A single phenylalanine stands out among the mostly charged and polar side chains on one helical face of the target, an HPF/RaiA family ribosome-associated protein from Bacteroidota. The binder is a nanobody modelled against this helix and a neighbouring strand. All structures and effects on binding described here are computational predictions, not measurements.

Target sequence: MKIQFNTDKTIIGDERHEDFFTSQIATELDRFQSHISRIEAHLSDENGKKKGIGDMRCLLEARIEGKQPIAVSFQANTMEQAVSGALEKLKASLNTIIGHMQNH

Starting binder: QVQLVESGGGSVQAGGSLRLSCAASGVISSIVTMGWFRQAPGKQREFVAAISVKYGNAYYADSVKGRFTITRDNAKNTMYLQMDSLKPEDTAVYYCNAIARIGGGGYELYWGQGTQVTVSS

Predicted starting complex, target first:
């Protein structure tokens, strides 16, 4: 499973943050890895201001073998909350889609 | 291209200690994070601890904070998990992992084969 993590121009990218969030994504989606070829993550600041208190949005796209890609997003006050919320939404969607594949 | 080998598992009584090791070899210069995960029978694999290779900052699951300590020996490319005050709930197969940065902004995930930890009451 390959993971690409991107931030928009208004977020100062810290390698420490990218490494941690990439690790979080990899581990939380690992049980789906046989079905996922690629994860694309995008983190953005929705209010465009750089005061650390703003609307953060995480967009996750999963490329699933034999299916159309799934995309989810979640908006929160911090980067950590945005990523965690998006992951929960993506896991819920993956459980549904992969459960249907296994049951049929 | 990364190989991970765990060691140090075993059986102890509740309240005891164990130290796990994970040696990394192969193309290790691209590793950005190493960590420990565990899986009890019939349960999902869960996060235990992680350490940044470059910065050395450590992260822990709430269930192990204050009891487990993750460290890394840069010279040996070996990660350690010191497990103190062990509980029966810590019984699981413990896996080390590594996350490597690959070209094009991608990442690859590597797993060890696992080492059994059994804590009896």
């Amino acid at each position: 499973m390959k993971i690409q993590f991107n931030t928009d121009k208004t977020i100062i990218g810290d390698e420490r943050h990218e490494d941690f969030f990439t690790s979080q994504i990899a581990t939380e989606l690992d049980r789906f890895q046989s079905h996922i070829s690629r994860i694309e993550a995008h983190l953005s600041d929705e209010n465009g201001k750089k005061k650390g208190i703003g609307d953060m949005r995480c967009l996750l796209e999963a490329r699933i073998e034999g299916k159309q890609p799934i995309a989810v997003s979640f908006q929160a006050n911090t980067m950590e909350q945005a990523v965690s919320g998006a992951l929960e939404k993506l896991k819920a969607s993956l459980n549904t889609i992969i459960g249907h594949m296994q049951n049929h | 291209q990364v190989q991970l080998v765990e060691s140090g598992g075993g059986s102890v009584q509740a309240g005891g200690s164990l130290r796990l090791s994970c040696a990394a070899s192969g193309v290790i210069s691209s590793i950005v994070t190493m960590g420990w995960f565990r899986q009890a029978p019939g349960k999902q694999r869960e996060f235990v601890a992680a350490i940044s290779v470059k910065y050395g900052n450590a992260y822990y699951a709430d269930s192990v904070k204050g009891r487990f300590t993750i460290t890394r020996d840069n010279a040996k490319n070996t990660m350690y998990l010191q497990m103190d005050s062990l509980k029966p709930e810590d019984t699981a197969v413990y896996y080390c992992n590594a996350i490597a940065r690959i070209g094009g902004g991608g990442y690859e995930l590597y797993w060890g084969q696992g080492t059994q930890v059994t804590v009896s009451s």

Numbering is sequential along each chain; the target residues named here all come before 32, and the binder residues run from 32 upward. At the start, the binder's Tyr59 rests on that phenylalanine, Phe20. CDR1 and CDR2 lie along the helix, CDR3 reaches the strand at Ile3, and framework Arg45 pairs with the target's Asp30.

## Trial 1: Asn57Thr/Tyr59Leu/Ile102Thr

When introduced into this binder, Asn57Thr/Tyr59Leu/Ile102Thr has essentially no predicted effect on binding. In CDR2, Leu59 still covers the target's Phe20, while Thr57 gives up Arg16 and only grazes Phe20. In CDR3, Thr102 loses Lys2. New packing by the binder's Thr33 and Ala50 may offset these losses. The starting design stays.

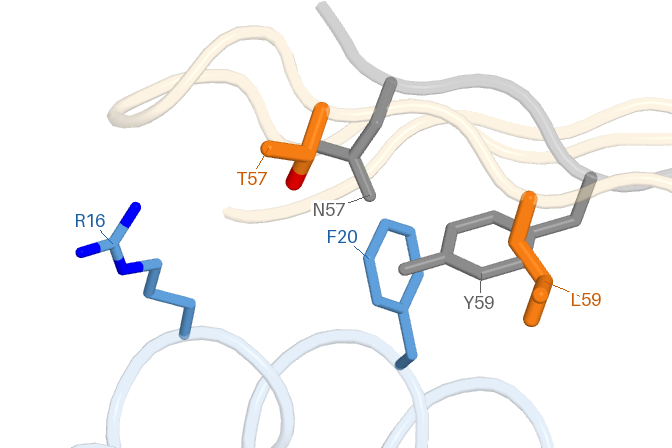
Tyr59Leu and Asn57Thr near Arg16 and Phe20, with old side chains gray, new ones orange and target residues blue. Throughout, dashed lines are the polar contacts of just the one model drawn; only those that persist from model to model count as bonds in the text.

## Trial 2: Tyr55Leu/Tyr59Ile/Gly106Ala

Tyr55Leu/Tyr59Ile/Gly106Ala leaves the predicted hold on the target about as it was. In CDR2, Leu55 keeps Arg16 but lacks the hydroxyl to bond with Glu15, and Ile59 leaves Phe20. Ala106, like the glycine, only brushes the strand. A new backbone hydrogen bond from Gly105 to the target's Phe5 may help compensate. The edits are dropped.

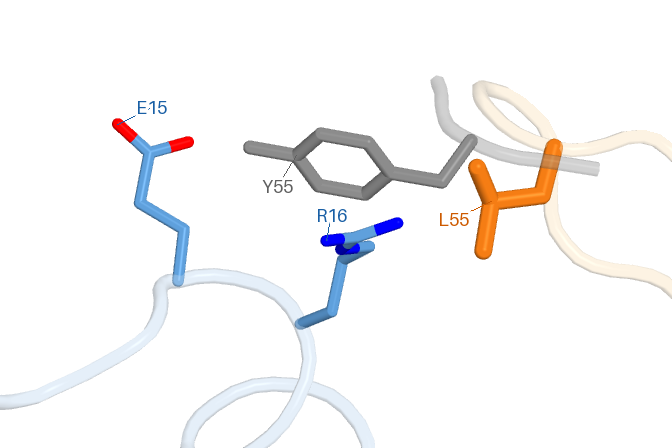
Tyr55Leu beside the target's Glu15 and Arg16.

## Trial 3: Ser52His/Asn57Asp/Gly105His

Ser52His/Asn57Asp/Gly105His makes predicted binding stronger. Ser52 in CDR2 had no lasting contact, whereas His52 packs against Arg16, Asp19 and Phe20 and hydrogen-bonds to Asp19. Asp57 adds a salt bridge to Arg16. In CDR3, His105 bonds to Glu18 and lies against Gln4, where glycine only skimmed the strand. Each supplies a partner for a charged target residue, though their shares of the gain cannot be separated. All three are carried forward.

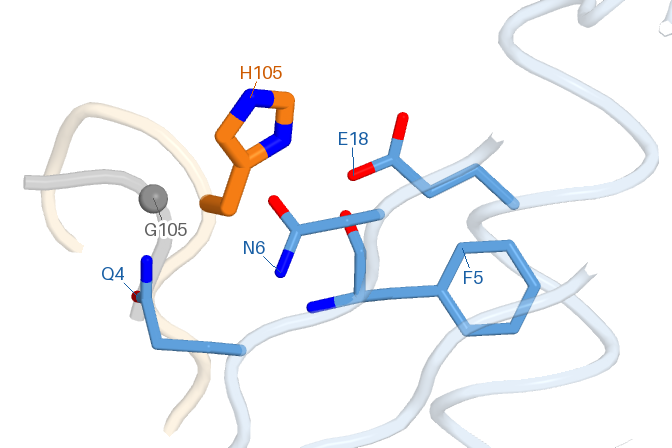
Gly105His with the target's Gln4, Phe5, Asn6 and Glu18.

## Trial 4: Asp57Trp

Relative to the best design so far, Asp57Trp gives a poorer predicted binder. Tryptophan still touches the target's Arg16, but the salt bridge goes, and both this position and His52 lose Phe20. A small, negative side chain seems to suit the arginine better than a bulky ring. Asp57 stays.

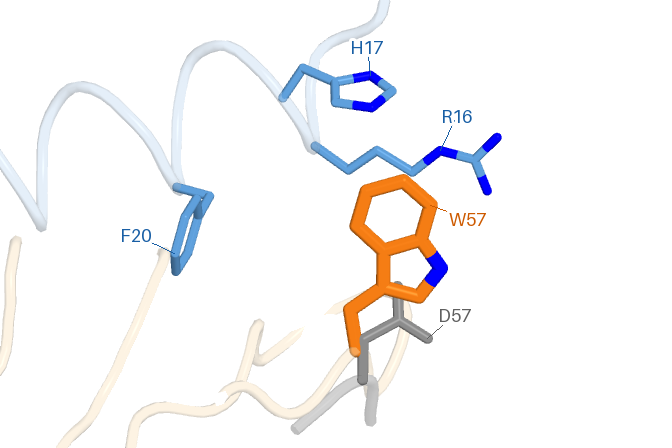
Asp57Trp near the target's Arg16, His17 and Phe20.

## Trial 5: Val32Arg

The binder bearing Val32Arg is predicted to stick far better than the best design so far. Valine in CDR1 merely packed against the target's Asp19; arginine keeps that contact and forms salt bridges with both Glu15 and Asp19. The binder's Arg101 gives up Asp19, and CDR3 gains backbone hydrogen bonds to Gln4. Spanning two carboxylates one helical turn apart probably explains the gain. Arg32 is kept.

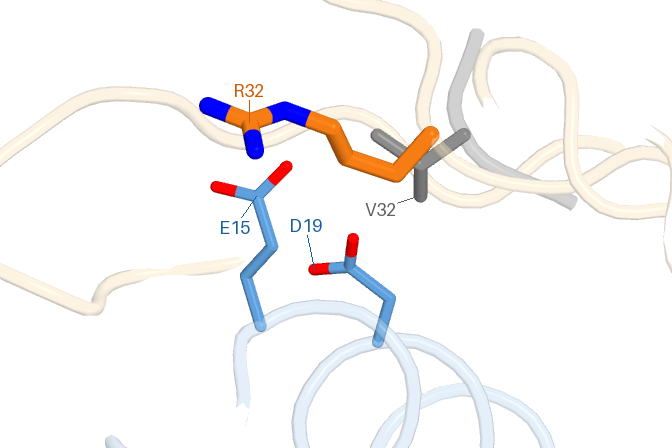
Val32Arg with the target's Glu15 and Asp19.

## Trial 6: His105Val

In this binder, His105Val is predicted to impair binding severely. Histidine bonded to the target's Glu18, and its backbone to Gln4 and Phe5; valine only grazes Ile3 and Gln4. Gly104 and Leu109 also lose backbone bonds, suggesting that His105 helps hold CDR3 along the strand. It is retained.

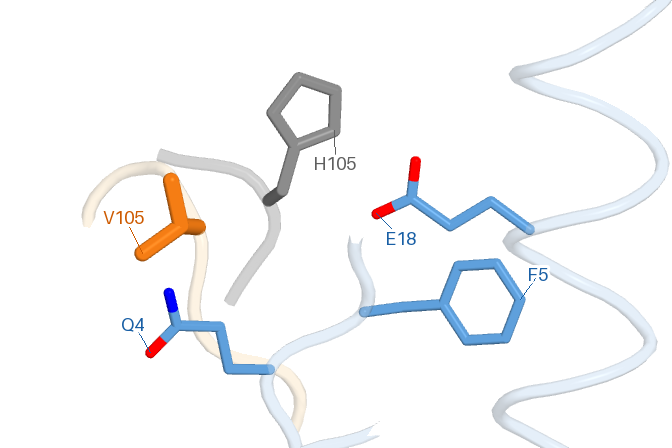
His105Val with the target's Gln4, Phe5 and Glu18.

## Trial 7: Arg32Val/Ala58Thr/His105Gly

Arg32Val/Ala58Thr/His105Gly leaves the modelled hold much looser. Val32 forfeits both salt bridges, Gly105 loses the bonds to Gln4, Phe5 and Glu18, and the binder's Tyr107 also lets go of Glu18. Position 58 in CDR2 makes no stable contact either way, so the two reversions are the likelier causes. None is kept.

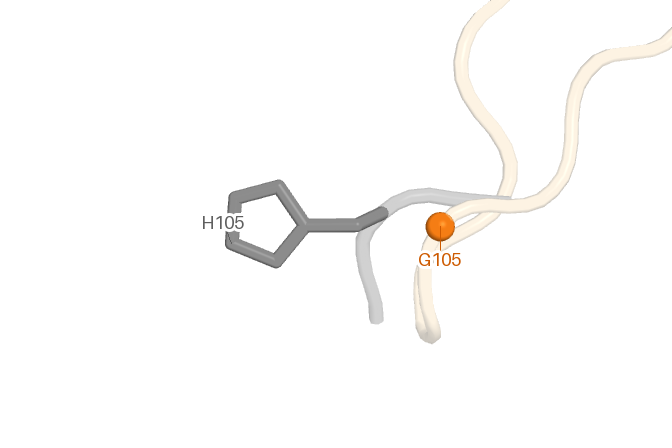
His105Gly, with the old binder laid onto the new pose and no target residue close enough to draw.

## Trial 8: Tyr55Met

Tyr55Met makes predicted binding weaker. Tyrosine lay against the target's Glu15 and Arg16 and hydrogen-bonded to Glu15, while flexible methionine settles on neither. Neighbouring Lys54 loses its salt bridge to Glu15 too, so the ring may steady this part of CDR2. Tyr55 stays.

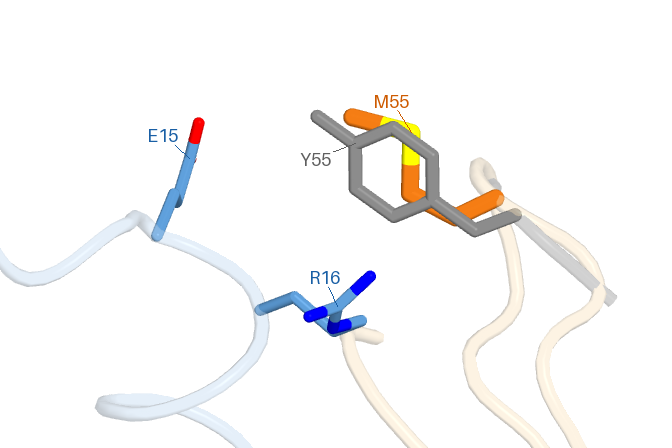
Tyr55Met near the target's Glu15 and Arg16.

## Trial 9: Arg32Val/Thr33Val/Asp57Ser

Against the best design so far, Arg32Val/Thr33Val/Asp57Ser yields a far poorer predicted binder. Val33 packs against Asp19 and Phe20 as threonine did, but Val32 and Ser57 lose the salt bridges to Glu15, Asp19 and Arg16. The binder's Arg101 takes over the two acids, apparently without making up the loss. The edits are discarded.

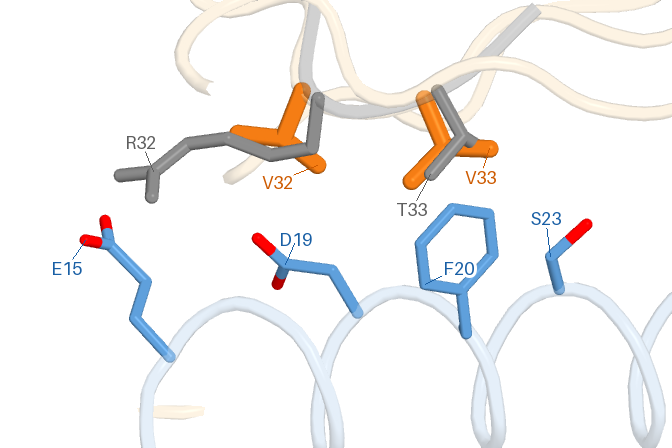
Thr33Val and Arg32Val with the target's Glu15, Asp19, Phe20 and Ser23.

## Trial 10: Thr33Tyr

The binder carrying Thr33Tyr is expected to stick better than the best design so far. The larger CDR1 side chain keeps Asp19 and Phe20 and extends to Ser23. Framework Phe37 and Phe47 gain packing on the target's Asp30 and Thr27, although His52 trades Arg16 and Phe20 for Asp19 and Tyr55 slips off Glu15. The ring may seat the binder more fully along the helix. Tyr33 is carried forward.

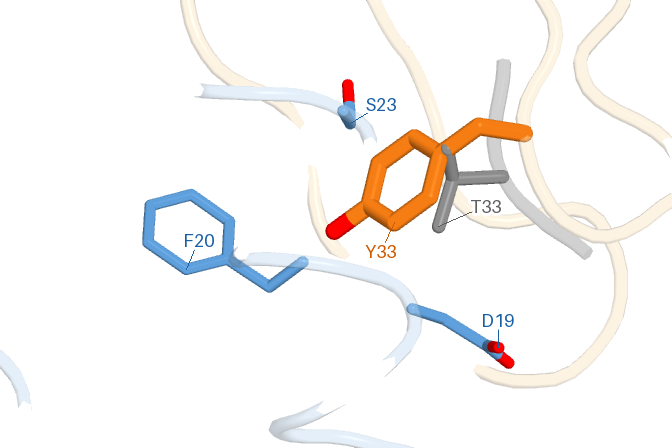
Thr33Tyr with the target's Asp19, Phe20 and Ser23.

## Trial 11: Arg32Lys/Tyr33Trp/Tyr55His

Introduced together, the edits Arg32Lys/Tyr33Trp/Tyr55His greatly impair predicted binding. They replace the arginine bridging Glu15 and Asp19 and the tyrosines on Phe20 and Arg16. Although charge and aromatic character are broadly conserved, no reliable placement of the binder emerges, so contacts cannot identify a cause. All are dropped.

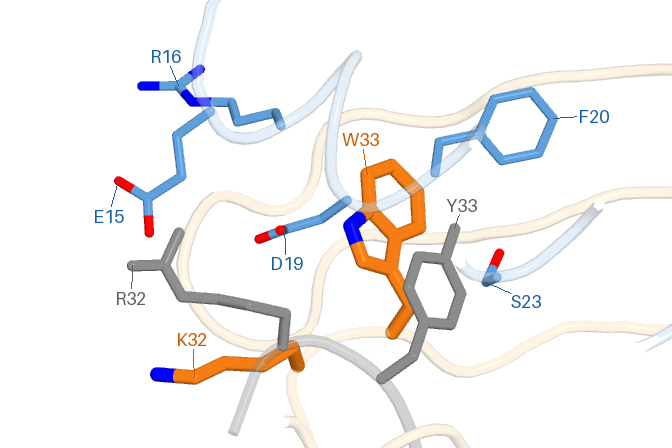
Tyr33Trp and Arg32Lys near the target's Glu15, Arg16, Asp19, Phe20 and Ser23.

## Trial 12: Tyr107Thr

Tyr107Thr leaves the predicted hold far looser. This CDR3 tyrosine links strand and helix, pairing its backbone with the target's Ile3, packing against Glu18 and Thr22, and hydrogen-bonding to Glu18 and Asp19. Threonine touches Ile3 and Thr22 but makes none of those bonds, and is probably too short to reach the acids. Tyr107 stays.

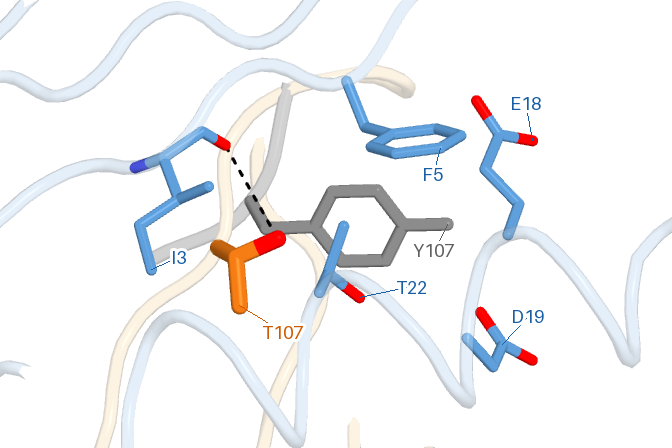
Tyr107Thr with the target's Ile3, Phe5, Glu18, Asp19 and Thr22.

## Trial 13: Tyr55Leu

Tyr55Leu makes computed binding weaker. Both side chains pack against the target's Arg16, so the contacts do not explain the drop. A flat ring may suit arginine better; in trial 2, the different background or accompanying edits could have masked that preference. Tyrosine is retained.

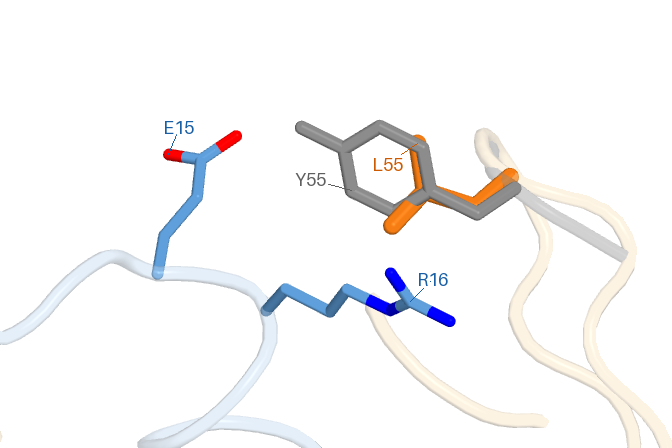
Tyr55Leu near the target's Glu15 and Arg16.

## Trial 14: Arg32Tyr

Compared with the best design so far, Arg32Tyr produces a much poorer predicted binder. Tyrosine packs against the target's Asp19 and hydrogen-bonds to Thr22, but cannot form the salt bridges. Arg101 again steps in at Asp19, and framework packing thins. Bulk and a hydroxyl appear to be no substitute for charge here, and Arg32 stays.

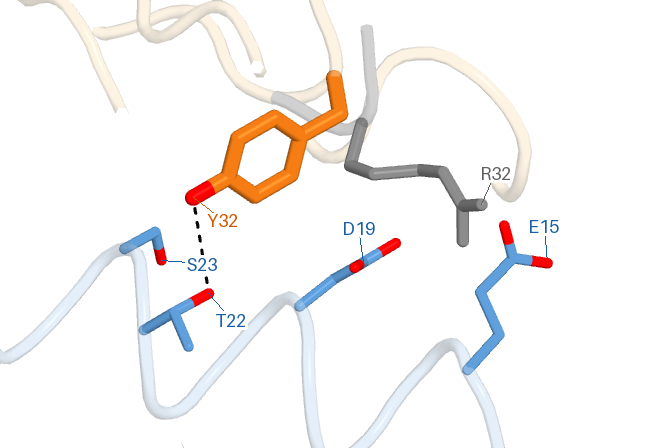
Arg32Tyr with the target's Glu15, Asp19, Thr22 and Ser23.

## Trial 15: Tyr55Arg/Tyr59Ile/Tyr107Arg

The binder bearing Tyr55Arg/Tyr59Ile/Tyr107Arg is predicted to stick far worse than the best design so far. The tyrosines contacted Arg16, Phe20 and Glu18, among others; without them the model finds no dependable arrangement. Arg55 might repel the target's Arg16, and Arg107 might not fit the tyrosine's place, but neither idea is tested alone. None is adopted.

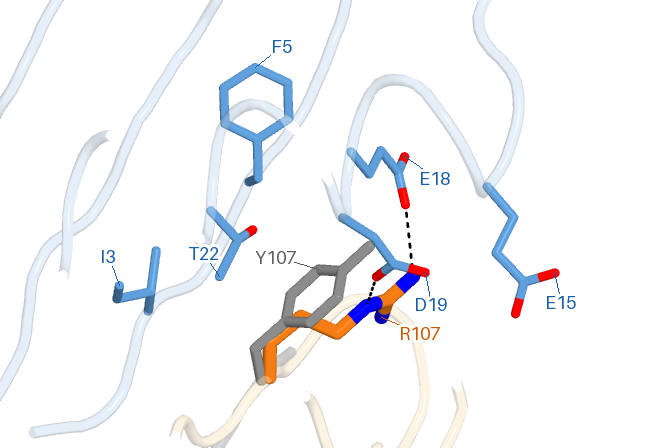
Tyr107Arg near the target's Ile3, Phe5, Glu15, Glu18, Asp19 and Thr22.

## Trial 16: Tyr59Val

In this binder, Tyr59Val has essentially no predicted effect on binding. Tyrosine packed against the target's Phe20 and hydrogen-bonded to Ser23 and Thr27, whereas valine only skims Phe20. As trials 1 and 2 also suggest, these contacts seem dispensable, perhaps because water can satisfy the same polar groups. With no gain, Tyr59 stays.

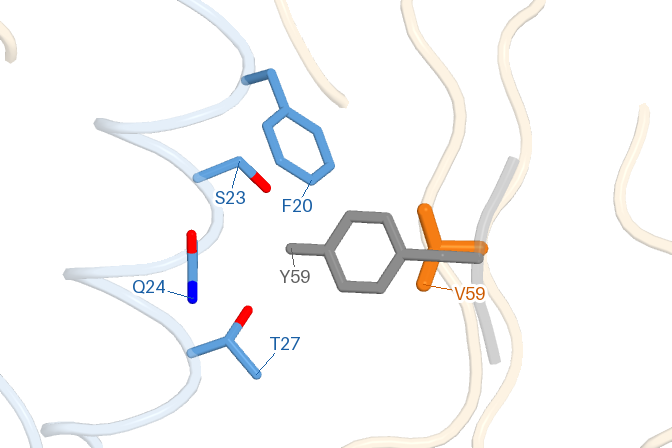
Tyr59Val with the target's Phe20, Ser23, Gln24 and Thr27.

## Trial 17: Tyr33Val

Tyr33Val leaves the predicted hold looser. Valine touches the same target residues, Asp19, Phe20 and Ser23, but the framework packing gained in trial 10 disappears and His52 returns to its earlier contacts. The ring's benefit may therefore lie in how it positions the rest of the binder. Tyr33 is retained.

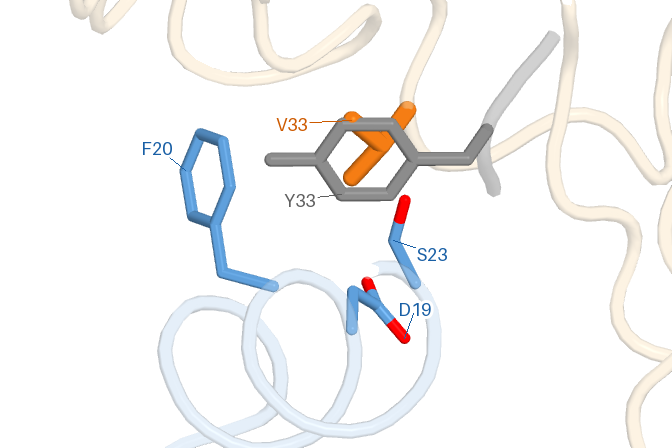
Tyr33Val with the target's Asp19, Phe20 and Ser23.

## What the target wants

The best design overall comes from trial 10 and carries Val32Arg/Thr33Tyr/Ser52His/Asn57Asp/Gly105His. It is predicted to bind far better than the start, with a confidently modelled interface.

Final binder: QVQLVESGGGSVQAGGSLRLSCAASGVISSIRYMGWFRQAPGKQREFVAAIHVKYGDAYYADSVKGRFTITRDNAKNTMYLQMDSLKPEDTAVYYCNAIARIGGHGYELYWGQGTQVTVSS

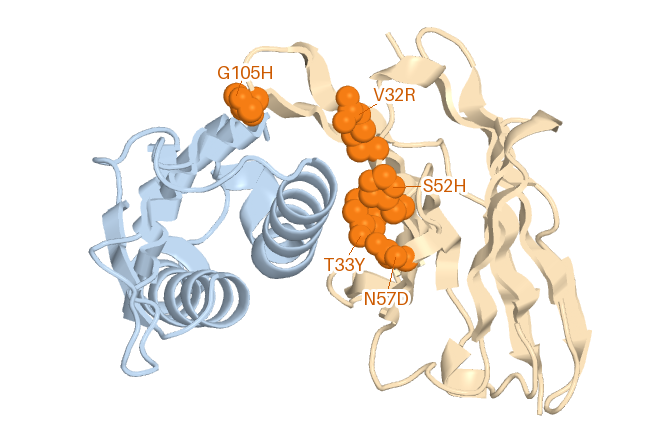
The final complex, with the target pale blue, the binder pale orange and side chains that differ from the start shown as orange spheres.

The predictions favor a binder that engages the target's acidic cluster of Glu15, Glu18 and Asp19. Binder position 32 wants arginine to bridge Glu15 and Asp19, while histidine at 105 and tyrosine at 107 bond to the acids and tie the CDR3 backbone to the strand at Ile3 to Phe5. Tyrosine is preferred at 33, over Asp19, Phe20 and Ser23. The target's Arg16 is well served by aspartate at 57 and tyrosine at 55. His52 bonds to Asp19, though its contribution is never isolated, and position 59 tolerates smaller aliphatic residues.

The predictions argue against uncharged residues at 32, valine at 105, threonine at 107, tryptophan at 57, small side chains at 33, and leucine or methionine at 55.